A serine is the most distinctive residue of this site: in proteins of this family, it is typically where the phosphopantetheine arm is attached. The target is a phosphopantetheine-binding protein from Actinomycetes, and the binder is an antibody variable fragment with one heavy and one light chain. Nothing here was measured: the structures were computed, and every reported effect rests on how favorably a structure prediction model judged the interface. Residues are numbered straight along each chain, not by an antibody scheme.

Target sequence: MHEEVRAVLRTVPKLAGVVDTLPVDADLWAAGMDSLTSVHVMVRLEDHFDLQFSEDALTRDTFGSIQAIAAAVSAVVASREGVTR

Starting antibody, heavy then light chain: VH: DVQLQESGPSLVKPSQTLSLTCSVTGDRISYQLWSWIRKFPGNRLEYMGFVDSDGDTDYNPSLKSRISITRDTSKNQYYLDLNSVTTEDTATYYCANFPYFYWGQGTLVTVSA VL: DIVLTQSPATLSVTPGNSVSLSCRASQSVGTDLHWYQQKSHESPRLLIKYSSRLVSGIPSRFSGSGSGTDFTLSINSVETEDFGMYFCQQDGITPPTFGGGTKLEIK

In silico complex, binder last:
Amino acid sequence: MHEEVRAVLRTVPKLAGVVDTLPVDADLWAAGMDSLTSVHVMVRLEDHFDLQFSEDALTRDTFGSIQAIAAAVSAVVASREGVTR
Amino acid sequence: DVQLQESGPSLVKPSQTLSLTCSVTGDRISYQLWSWIRKFPGNRLEYMGFVDSDGDTDYNPSLKSRISITRDTSKNQYYLDLNSVTTEDTATYYCANFPYFYWGQGTLVTVSA
Amino acid sequence: DIVLTQSPATLSVTPGNSVSLSCRASQSVGTDLHWYQQKSHESPRLLIKYSSRLVSGIPSRFSGSGSGTDFTLSINSVETEDFGMYFCQQDGITPPTFGGGTKLEIK
């Protein structure tokens, strides 16, 4: 999961130069994440994983690290497998 | 199906503050950027700024000393205040949201003595 | 700021022919480039999002391509309702910026 998230982040211009070397728990906001970038990341994640985040899953903390993003994606995937859309 | 609608005065005098309201209706009011964009005579479009879901703002540097974008989540509205206007601020003003790309119909604001 | 240069400024075409509109960014915006149509007295209408994704309800004769700095909007078999202004817009690098537009007109 972490490497799939890293691949999505690599497509974002503002993050592309650093994402391959960031630890999964590194602070993405310190590394170049901002409000505009986080919205683009959200859209790319929803498209890549064919999912829709719930309102309460979409917080600044969700986009704080590769690890946090991967946890949020995994939680939606697990919920989708338990509930037919 | 989100709908955005601009409202406010169509005429503002130089040196005054231009104040507009965007009213948002429909569902999916979530993680997004609530933005203002303007179109000048001659078809030039300019991004002005946004307020995000946390209330944080980002403004075009060309406007940062004069612009304020605020929101009232209880009314599902957000606002533009542009201070110290001149005739060069005459434009059609749009509210829009990203990343869903819903736009209001636009409102023409003329700045004239 | 990212400058988006649209070319040509005006494109004259006979209905039924195909056209391509160019948008070039002054530095890479990844795929965060969007295409709008705007007719007189109307709001911009989103056609293509994220370089190549056709918006629901937009005719399939519209398509988009490109990444980084060079982007293209293509219209297969132009129809009379397609005449108007076309703008590209990037939001990959703050602040978001718009191109100067291409006017598509009847030849």
């Amino acid at each position: 999961m972490h490497e799939e998230v890293r691949a999505v982040l690599r497509t974002v211009p503002k993050l592309a130069g650093v994402v391959d070397t960031l630890p999964v728990d590194a602070d993405l906001w310190a590394a170049g994440m901002d409000s505009l970038t986080s919205v683009h990341v959200m859209v790319r994640l929803e498209d890549h994983f064919d999912l829709q985040f719930s309102e309460d899953a979409l917080t600044r903390d969700t986009f704080g690290s590769i690890q946090a993003i991967a946890a949020a994606v995994s939680a939606v995937v697990a919920s989708r497998e338990g509930v037919t859309r | 199906d989100v709908q955005l609608q601009e409202s406010g005065p169509s005429l503002v005098k130089p040196s005054q503050t231009l104040s507009l309201t965007c009213s948002v209706t429909g569902d999916r009011i979530s993680y997004q950027l609530w933005s203002w964009i303007r179109k000048f005579p001659g078809n030039r479009l300019e991004y002005m700024g946004f307020v995000d879901s946390d209330g944080d703002t980002d403004y075009n540097p060309s406007l940062k000393s004069r612009i304020s974008i605020t929101r009232d989540t209880s009314k599902n509205q957000y606002y533009l205040d542009l201070n110290s206007v001149t005739t060069e601020d005459t434009a059609t003003y749009y509210c829009a949201n990203f990343p869903y790309f819903y736009w209001g119909q636009g409102t023409l604001v003329t700045v004239s003595a | 700021d990212i400058v988006l240069t649209q070319s040509p400024a005006t494109l004259s075409v006979t209905p039924g022919n195909s056209v391509s509109l160019s948008c070039r960014a002054s530095q890479s915006v990844g795929t965060d480039l969007h295409w709008y149509q705007q007719k007189s007295h109307e709001s911009p209408r989103l056609l293509i999002k994220y370089s190549s994704r056709l918006v629901s309800g937009i005719p399939s004769r519209f398509s988009g391509s490109g990444s980084g700095t060079d982007f293209t909007l293509s219209i297969n078999s132009v129809e009379t309702e397609d005449f108007g202004m076309y703008f590209c817009q990037q939001d990959g690098i703050t602040p978001p910026t718009f191109g100067g537009g291409t006017k598509l007109e009847i030849k």

That serine is Ser35 of the target. Around it lie a helix with a greasy side (Leu36, Val39, Met42, Val43), His40 and the basic Arg44, then the acids Glu46 and Asp47. Across from these is a second region formed by Leu58, Thr59, Arg60 and the acids Glu55 and Asp56. In the starting model, the heavy chain covered Ser35 and the greasy side with Tyr31, Leu33, Phe50, Asp52 and Pro99, while its Asp54 paired with Arg60. The light chain sat over His40 and Arg44 with Thr31, Asp32, Tyr50 and Asp91, and its Arg53 formed a salt bridge with Asp47. This design was the first incumbent.

The first variant carried heavy Tyr100→Ile, in the third heavy-chain loop. The change was predicted to be tolerated, with no real difference from the incumbent, which stayed in place. Tyr100 had only grazed the target's Met42, and Ile100 made no lasting contact at all. With so little to lose there, a neutral result is unsurprising.

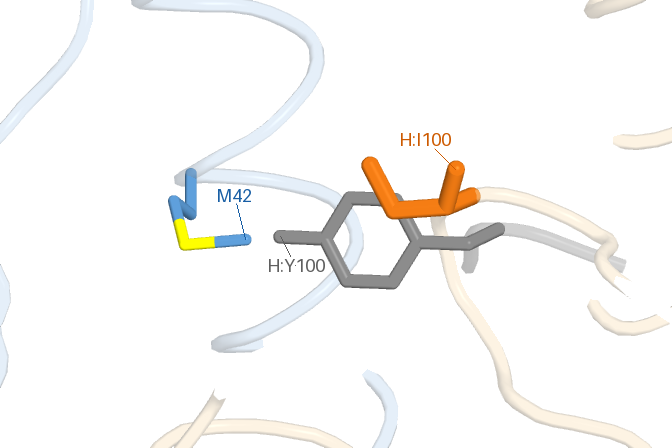
Heavy Tyr100→Ile beside target Met42, with the old side chain in gray, the new one in orange and the target in blue. These views use one predicted model apiece and draw its polar contacts as dashes; some don't hold up in repeat predictions, and the text doesn't count them.

Light Asp32→Phe came next, in the first light-chain loop. It was a predicted gain, and the variant became the incumbent. Asp32 had rested on target His40 and formed a salt bridge with Arg44. Phe32 gave up that charge pairing but lay against Val12, Pro13, His40 and Arg44 together. A large aromatic ring probably suits this mixed, partly greasy surface better than a small acid does.

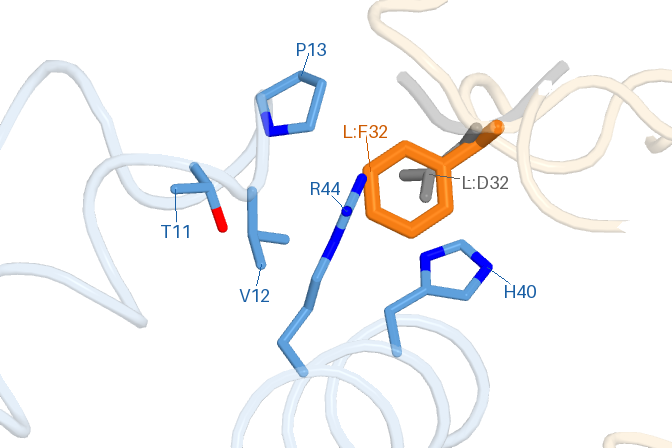
Light Asp32→Phe near target residues Thr11, Val12, Pro13, His40 and Arg44.

The same position was then tested with light Phe32→Lys. This change was predicted to be severely damaging, so Phe32 stayed. The model found no arrangement of the complex it could trust, which leaves no new contacts to compare. What had been there was the ring's contact with Val12, Pro13, His40 and Arg44. Placing a positive charge near the target's own Arg44 is a likely source of trouble.

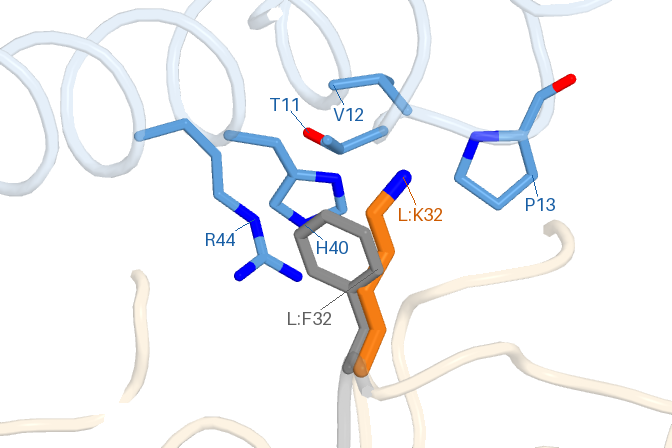
Light Phe32→Lys, laid onto the earlier design's pose, near target residues Thr11, Val12, Pro13, His40 and Arg44.

Another variant combined heavy Phe50→Leu + light Phe32→Tyr + light Tyr50→Ala. Together they were expected to hurt badly, and the incumbent was kept. In it, heavy Phe50 lay against Ser35, light Phe32 covered its four-residue patch and light Tyr50 rested on Val43. The variant again gave no dependable pose, so its own contacts are unknown. The loss of aromatic bulk at both position 50s may have contributed, but the blame cannot be divided among the three.

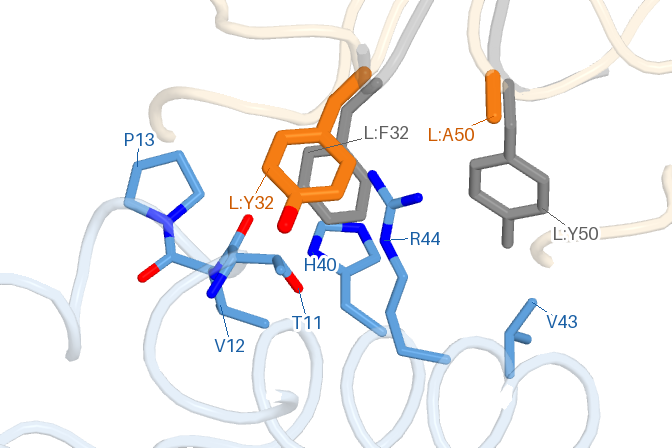
Light Phe32→Tyr and light Tyr50→Ala, laid onto the earlier design's pose, near target residues Thr11, Val12, Pro13, His40, Val43 and Arg44.

Heavy Arg28→Ile + heavy Asp54→Phe + light Tyr50→Arg followed. The result was a predicted loss, and none of the three was kept. Heavy Arg28 had lain against the target's Glu55, which Ile28 only brushed. Heavy Phe54 did better than Asp54 on contact, covering Thr59 and Arg60 where the acid had made only a glancing touch on Arg60. Light Arg50 left Val43 and formed a salt bridge with Asp47, but it also came close to Arg44, a like charge. Poorer charge matching could explain the loss, though no single change was isolated.

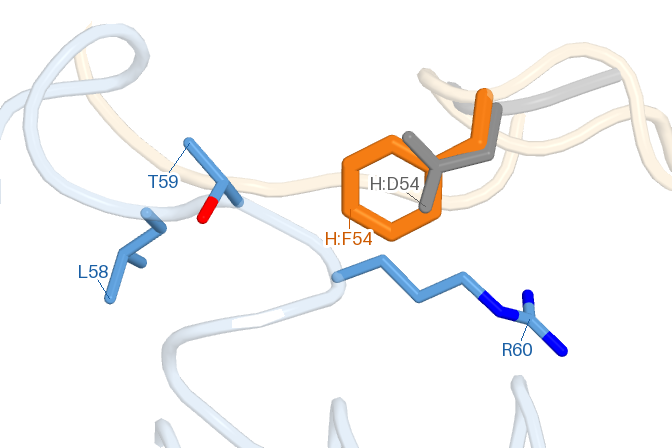
Heavy Asp54→Phe near target residues Leu58, Thr59 and Arg60.

The next variant held heavy Arg28→Asn + light Phe32→Tyr + light Gly92→Asp. It was predicted to be damaging, to a plain rather than extreme degree, and the incumbent stood. Asn28 had no steady partner in place of Glu55. Tyr32 kept His40 and Arg44, adding a hydrogen bond to Arg44, but lost Val12 and Pro13. Asp92 grazed His40 just as Gly92 had. The whole pose also moved: heavy Tyr31 left Ser38 for Asp56, and heavy Asp27 drew near Glu55, acid against acid. Removing the positive charge of Arg28 from beside Glu55 may have played a part, but the shift blurs any single cause.

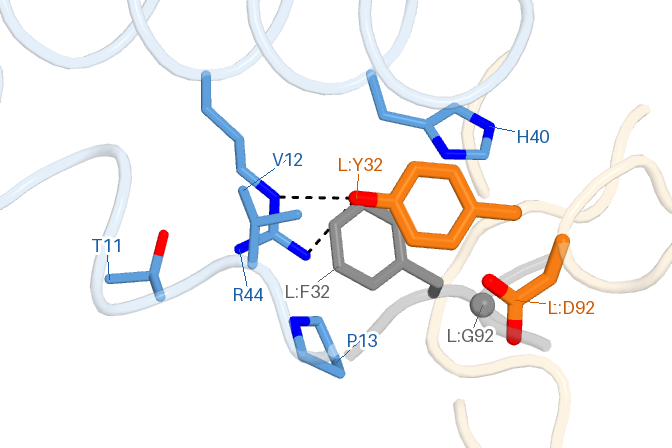
Light Phe32→Tyr and light Gly92→Asp near target residues Thr11, Val12, Pro13, His40 and Arg44.

Three light-chain changes were then made at once: Tyr50→Leu + Gly92→Thr + Thr94→Asn. They were expected to hurt, and by a wide margin, so the incumbent remained. Tyr50 had rested firmly on Val43, whereas Leu50 only skimmed Val43 and Asp47. Thr92 found no lasting contact, and Asn94 touched Leu36 as lightly as Thr94 had. As the pose shifted, light Phe32 lost His40 and heavy Tyr31 lost Val39, while heavy Phe50 gained Leu36. The smaller Leu50 probably covers less of the target than Tyr50, though its share of the damage is unknown.

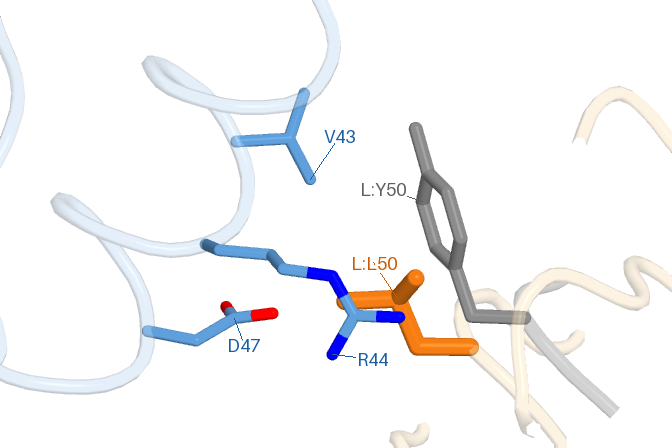
Light Tyr50→Leu near target residues Val43, Arg44 and Asp47.

Heavy Pro99→Tyr + light Phe32→Met + light Pro96→Arg made up the following variant. A large predicted loss resulted, and the changes were dropped. Heavy Pro99, in the third loop, had nestled against Val39, Met42 and Val43, while light Pro96 had lightly touched Leu36. No credible pose emerged for the variant, so what replaced those contacts cannot be said. A charged Arg96 facing greasy Leu36 is one plausible problem among the three changes.

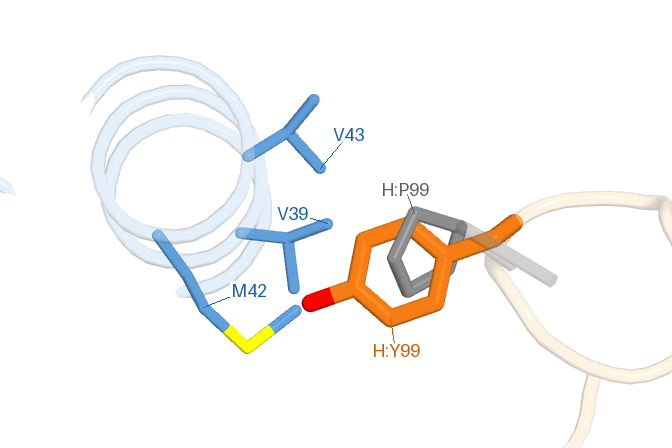
Heavy Pro99→Tyr, laid onto the earlier design's pose, near target residues Val39, Met42 and Val43.

The next combination was heavy Tyr31→Phe + heavy Pro99→Leu + light Gly30→Asp. It was predicted to be advantageous, and all three changes were carried into a new incumbent. Phe31 gave up Tyr31's hydrogen bond to Ser38 and its wide packing, settling on Leu58 and Thr59 instead. Leu99 held Val39 and Met42 but not Val43. Asp30 formed a salt bridge with Arg44, where Gly30 had made no steady contact. The pose shifted too, and heavy Asp54 now formed a salt bridge with Arg60, light Phe32 reached Val43, and the side chain of light Arg53 hydrogen-bonded to the backbone of Val43. The new acid opposite Arg44 is a reasonable contributor, but the gain belongs to the group.

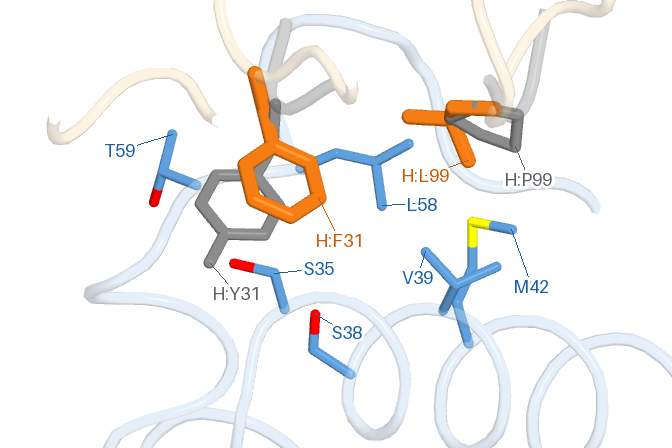
Heavy Tyr31→Phe and heavy Pro99→Leu, with the old binder laid onto the new pose, near target residues Ser35, Ser38, Val39, Met42, Leu58 and Thr59.

Against this new incumbent came heavy Leu99→Val + light Gly92→Glu + light Thr94→Gly. The set was predicted to be tolerated, neither better nor worse, and was not adopted. Val99 merely brushed Val39 and Leu58, less than Leu99 had offered, and Gly94 lost the faint touch on Leu36. Glu92, by contrast, hydrogen-bonded to His40 and formed a salt bridge with Arg44. The new polar contacts may have offset the smaller side chain in the heavy chain.

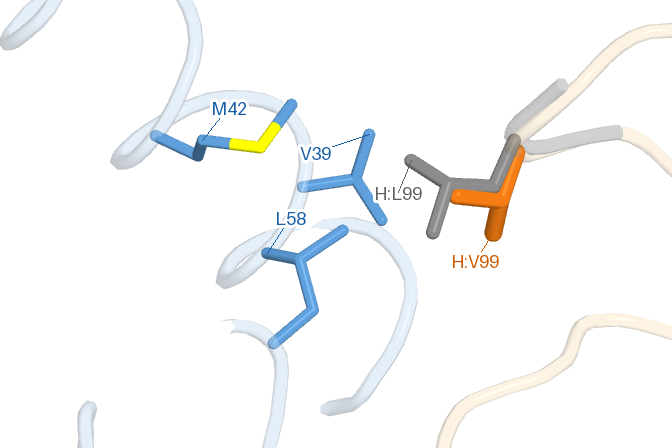
Heavy Leu99→Val near target residues Val39, Met42 and Leu58.

Heavy Phe31→Val + heavy Gln32→Arg + light Phe32→Tyr were tried together. The variant was expected to fare far worse, and the incumbent held. Phe31's packing on Leu58 and Thr59 shrank to a faint touch of Val31 on Glu55. Arg32 only grazed Thr59. Light Tyr32 kept His40 but lost Val43 and Arg44. In the shifted pose, heavy Leu99 also lost Met42, and light Arg53 lost its hydrogen bond to the Val43 backbone. Less nonpolar surface at heavy position 31 may be part of the reason.

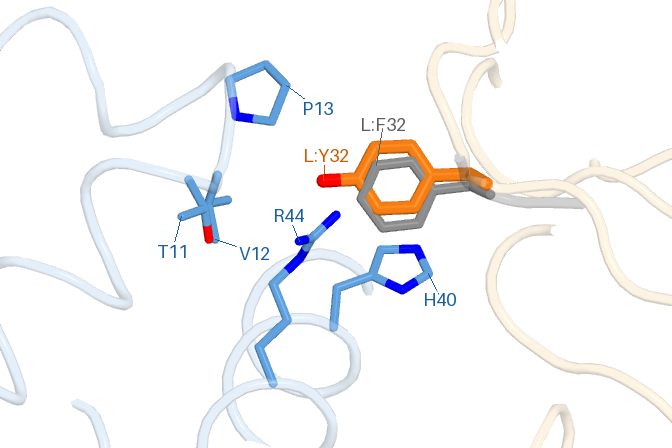
Light Phe32→Tyr, with the old binder laid onto the new pose, near target residues Thr11, Val12, Pro13, His40 and Arg44.

A single change, light Thr31→Asp, was then tested. It was a predicted loss, and Thr31 stayed. On paper Asp31 looked useful, since it formed a salt bridge with Arg44 where Thr31 had no steady contact. Yet neighboring Arg53 lost both its hydrogen bond to the Val43 backbone and its salt bridge with Glu46. Arg44 was already paired with Asp30, so a second acid there probably added less than those losses cost.

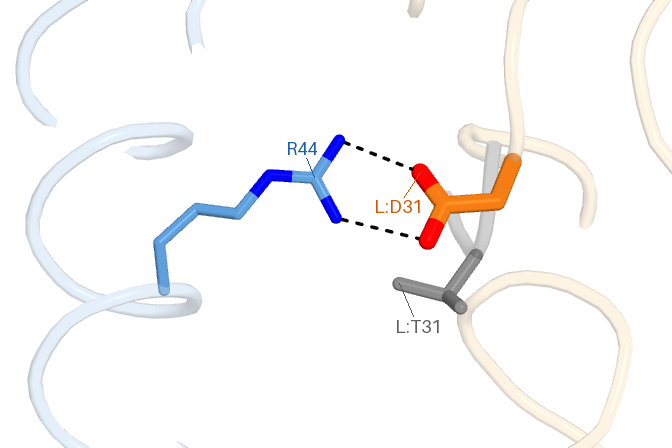
Light Thr31→Asp near target Arg44.

Heavy Asp52→Glu + heavy Tyr100→Arg + light Phe32→Leu formed another variant. It was predicted to be strongly damaging, and nothing was carried forward. Glu52 kept the hydrogen bond to Ser35 and gained a salt bridge with Arg60, but no longer packed against Ser35. Tyr100, which in this incumbent lay against Glu55, became an Arg that only skimmed Glu55 and Leu58. Leu32 kept His40 and Val43 but not Arg44. The pose moved, and light Arg53 again lost the Val43 backbone. Leucine's lack of an aromatic ring may matter at light position 32, but the contacts do not settle which change did most harm.

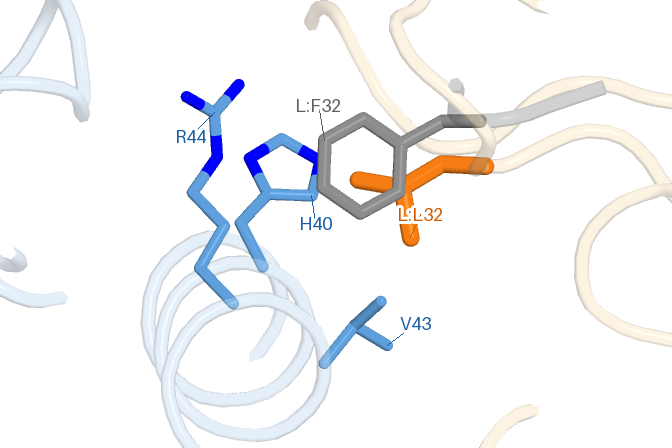
Light Phe32→Leu near target residues His40, Val43 and Arg44.

Light Arg53→Tyr stood alone as a change in the second light-chain loop. It was expected to hurt, and Arg53 was retained. Arg53 had bridged to both Glu46 and Asp47 and hydrogen-bonded to the backbone of Val43. Tyr53 offered only a hydrogen bond to Asp47. Beside two acids, losing the positive charge is a likely reason for the decline.

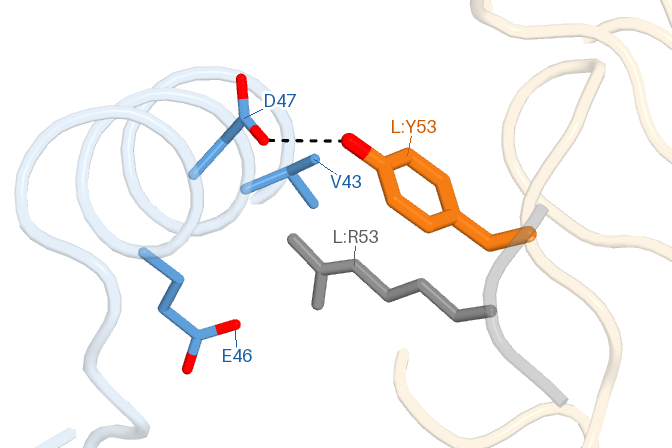
Light Arg53→Tyr near target residues Val43, Glu46 and Asp47.

The variant after that combined heavy Ser53→Phe + heavy Asp54→Glu + light Asp91→Ile. It brought a predicted gain, and all three changes entered the incumbent. Ser53 had made no steady contact, whereas Phe53 packed against Trp29, Ser35, Leu58, Thr59 and Arg60. Glu54 lay against Arg60, though without the salt bridge Asp54 had made. Ile91 kept the hydrogen bond from its own backbone to His40, which did not need the acid side chain. Elsewhere, heavy Phe98 gained Leu36, while heavy Leu99 lost Val39. The broad new aromatic contact at position 53 is the most visible improvement, but its effect was not separated from the others.

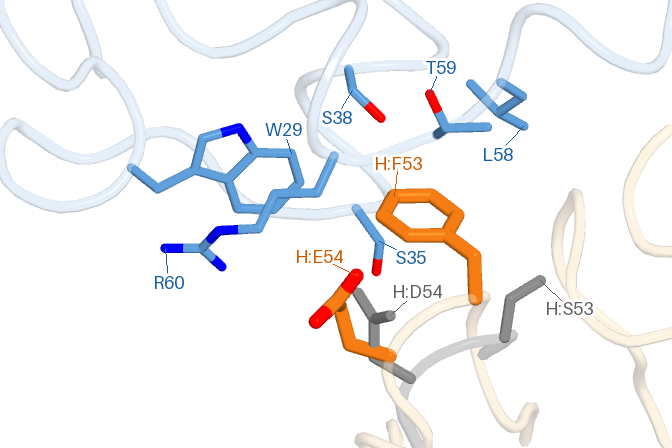
Heavy Ser53→Phe and heavy Asp54→Glu near target residues Trp29, Ser35, Ser38, Leu58, Thr59 and Arg60.

Heavy Gln32→Asn + light Thr31→Asp + light Arg53→Lys were then tested on that design. The trio was predicted to be damaging, and the incumbent was unchanged. Asn32 kept its backbone hydrogen bond and packing with Leu58 but lost Glu55. Asp31 formed a salt bridge with Arg44 just as Asp30's own bridge disappeared, so one acid merely replaced another. Lys53 held Asp47 but lost Glu46 and the Val43 backbone. Keeping a positive charge at light position 53 was evidently not enough to preserve all that Arg53 did.

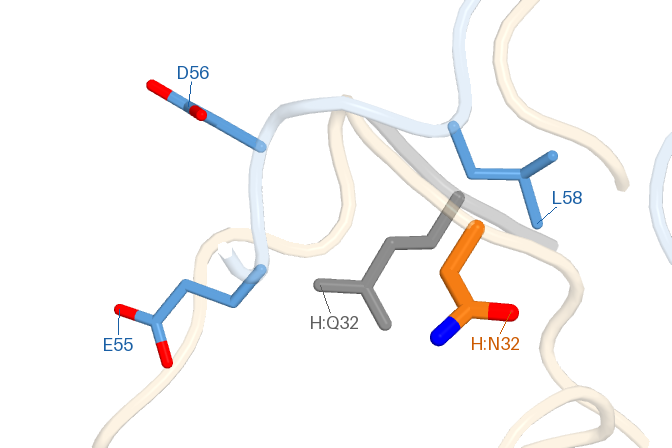
Heavy Gln32→Asn near target residues Glu55, Asp56 and Leu58.

The overall best design was therefore the one that gained heavy Phe53, heavy Glu54 and light Ile91, on top of heavy Phe31, heavy Leu99, light Asp30 and light Phe32. It was predicted to be far better than the starting antibody, with a confidently modelled interface; whether it binds in reality is unknown.

Final antibody, heavy then light chain: VH: DVQLQESGPSLVKPSQTLSLTCSVTGDRISFQLWSWIRKFPGNRLEYMGFVDFEGDTDYNPSLKSRISITRDTSKNQYYLDLNSVTTEDTATYYCANFLYFYWGQGTLVTVSA VL: DIVLTQSPATLSVTPGNSVSLSCRASQSVDTFLHWYQQKSHESPRLLIKYSSRLVSGIPSRFSGSGSGTDFTLSINSVETEDFGMYFCQQIGITPPTFGGGTKLEIK

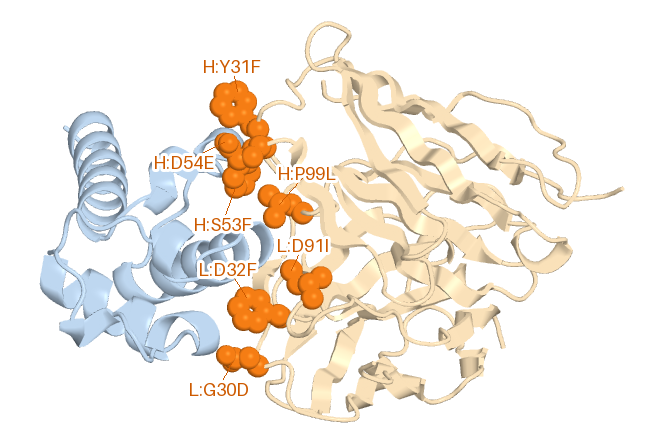
The whole final complex, with the target in pale blue, the binder in pale orange and the side chains that differ from the start as orange spheres.

For this target, the predictions favored an aromatic ring at light position 32, over His40, Val43 and Arg44. Phe was a gain on its own and Lys a severe loss on its own; Tyr, Met and Leu appeared only in losing groups. Light position 53 favored Arg, facing Glu46, Asp47 and the Val43 backbone: Tyr hurt alone, and Lys sat in a losing group. Light Tyr50 also looked worth keeping over Val43, though its replacements were never tested singly.

On the heavy chain, Phe53 over Trp29, Ser35, Leu58, Thr59 and Arg60, and Phe31 on Thr59, arrived with predicted gains, but in company. Asp52 at Ser35 remained in every incumbent, and its one replacement, Glu, came in a losing group. Heavy position 99 seemed more forgiving, with Pro, Leu and Val all found in designs that held up.

Charge called for restraint. One acid facing Arg44, from light position 30, came with a gain, but adding Asp at light position 31 hurt. The predictions advise against a positive side chain beside Arg44, and against assuming that a new salt bridge repays the contacts it disturbs.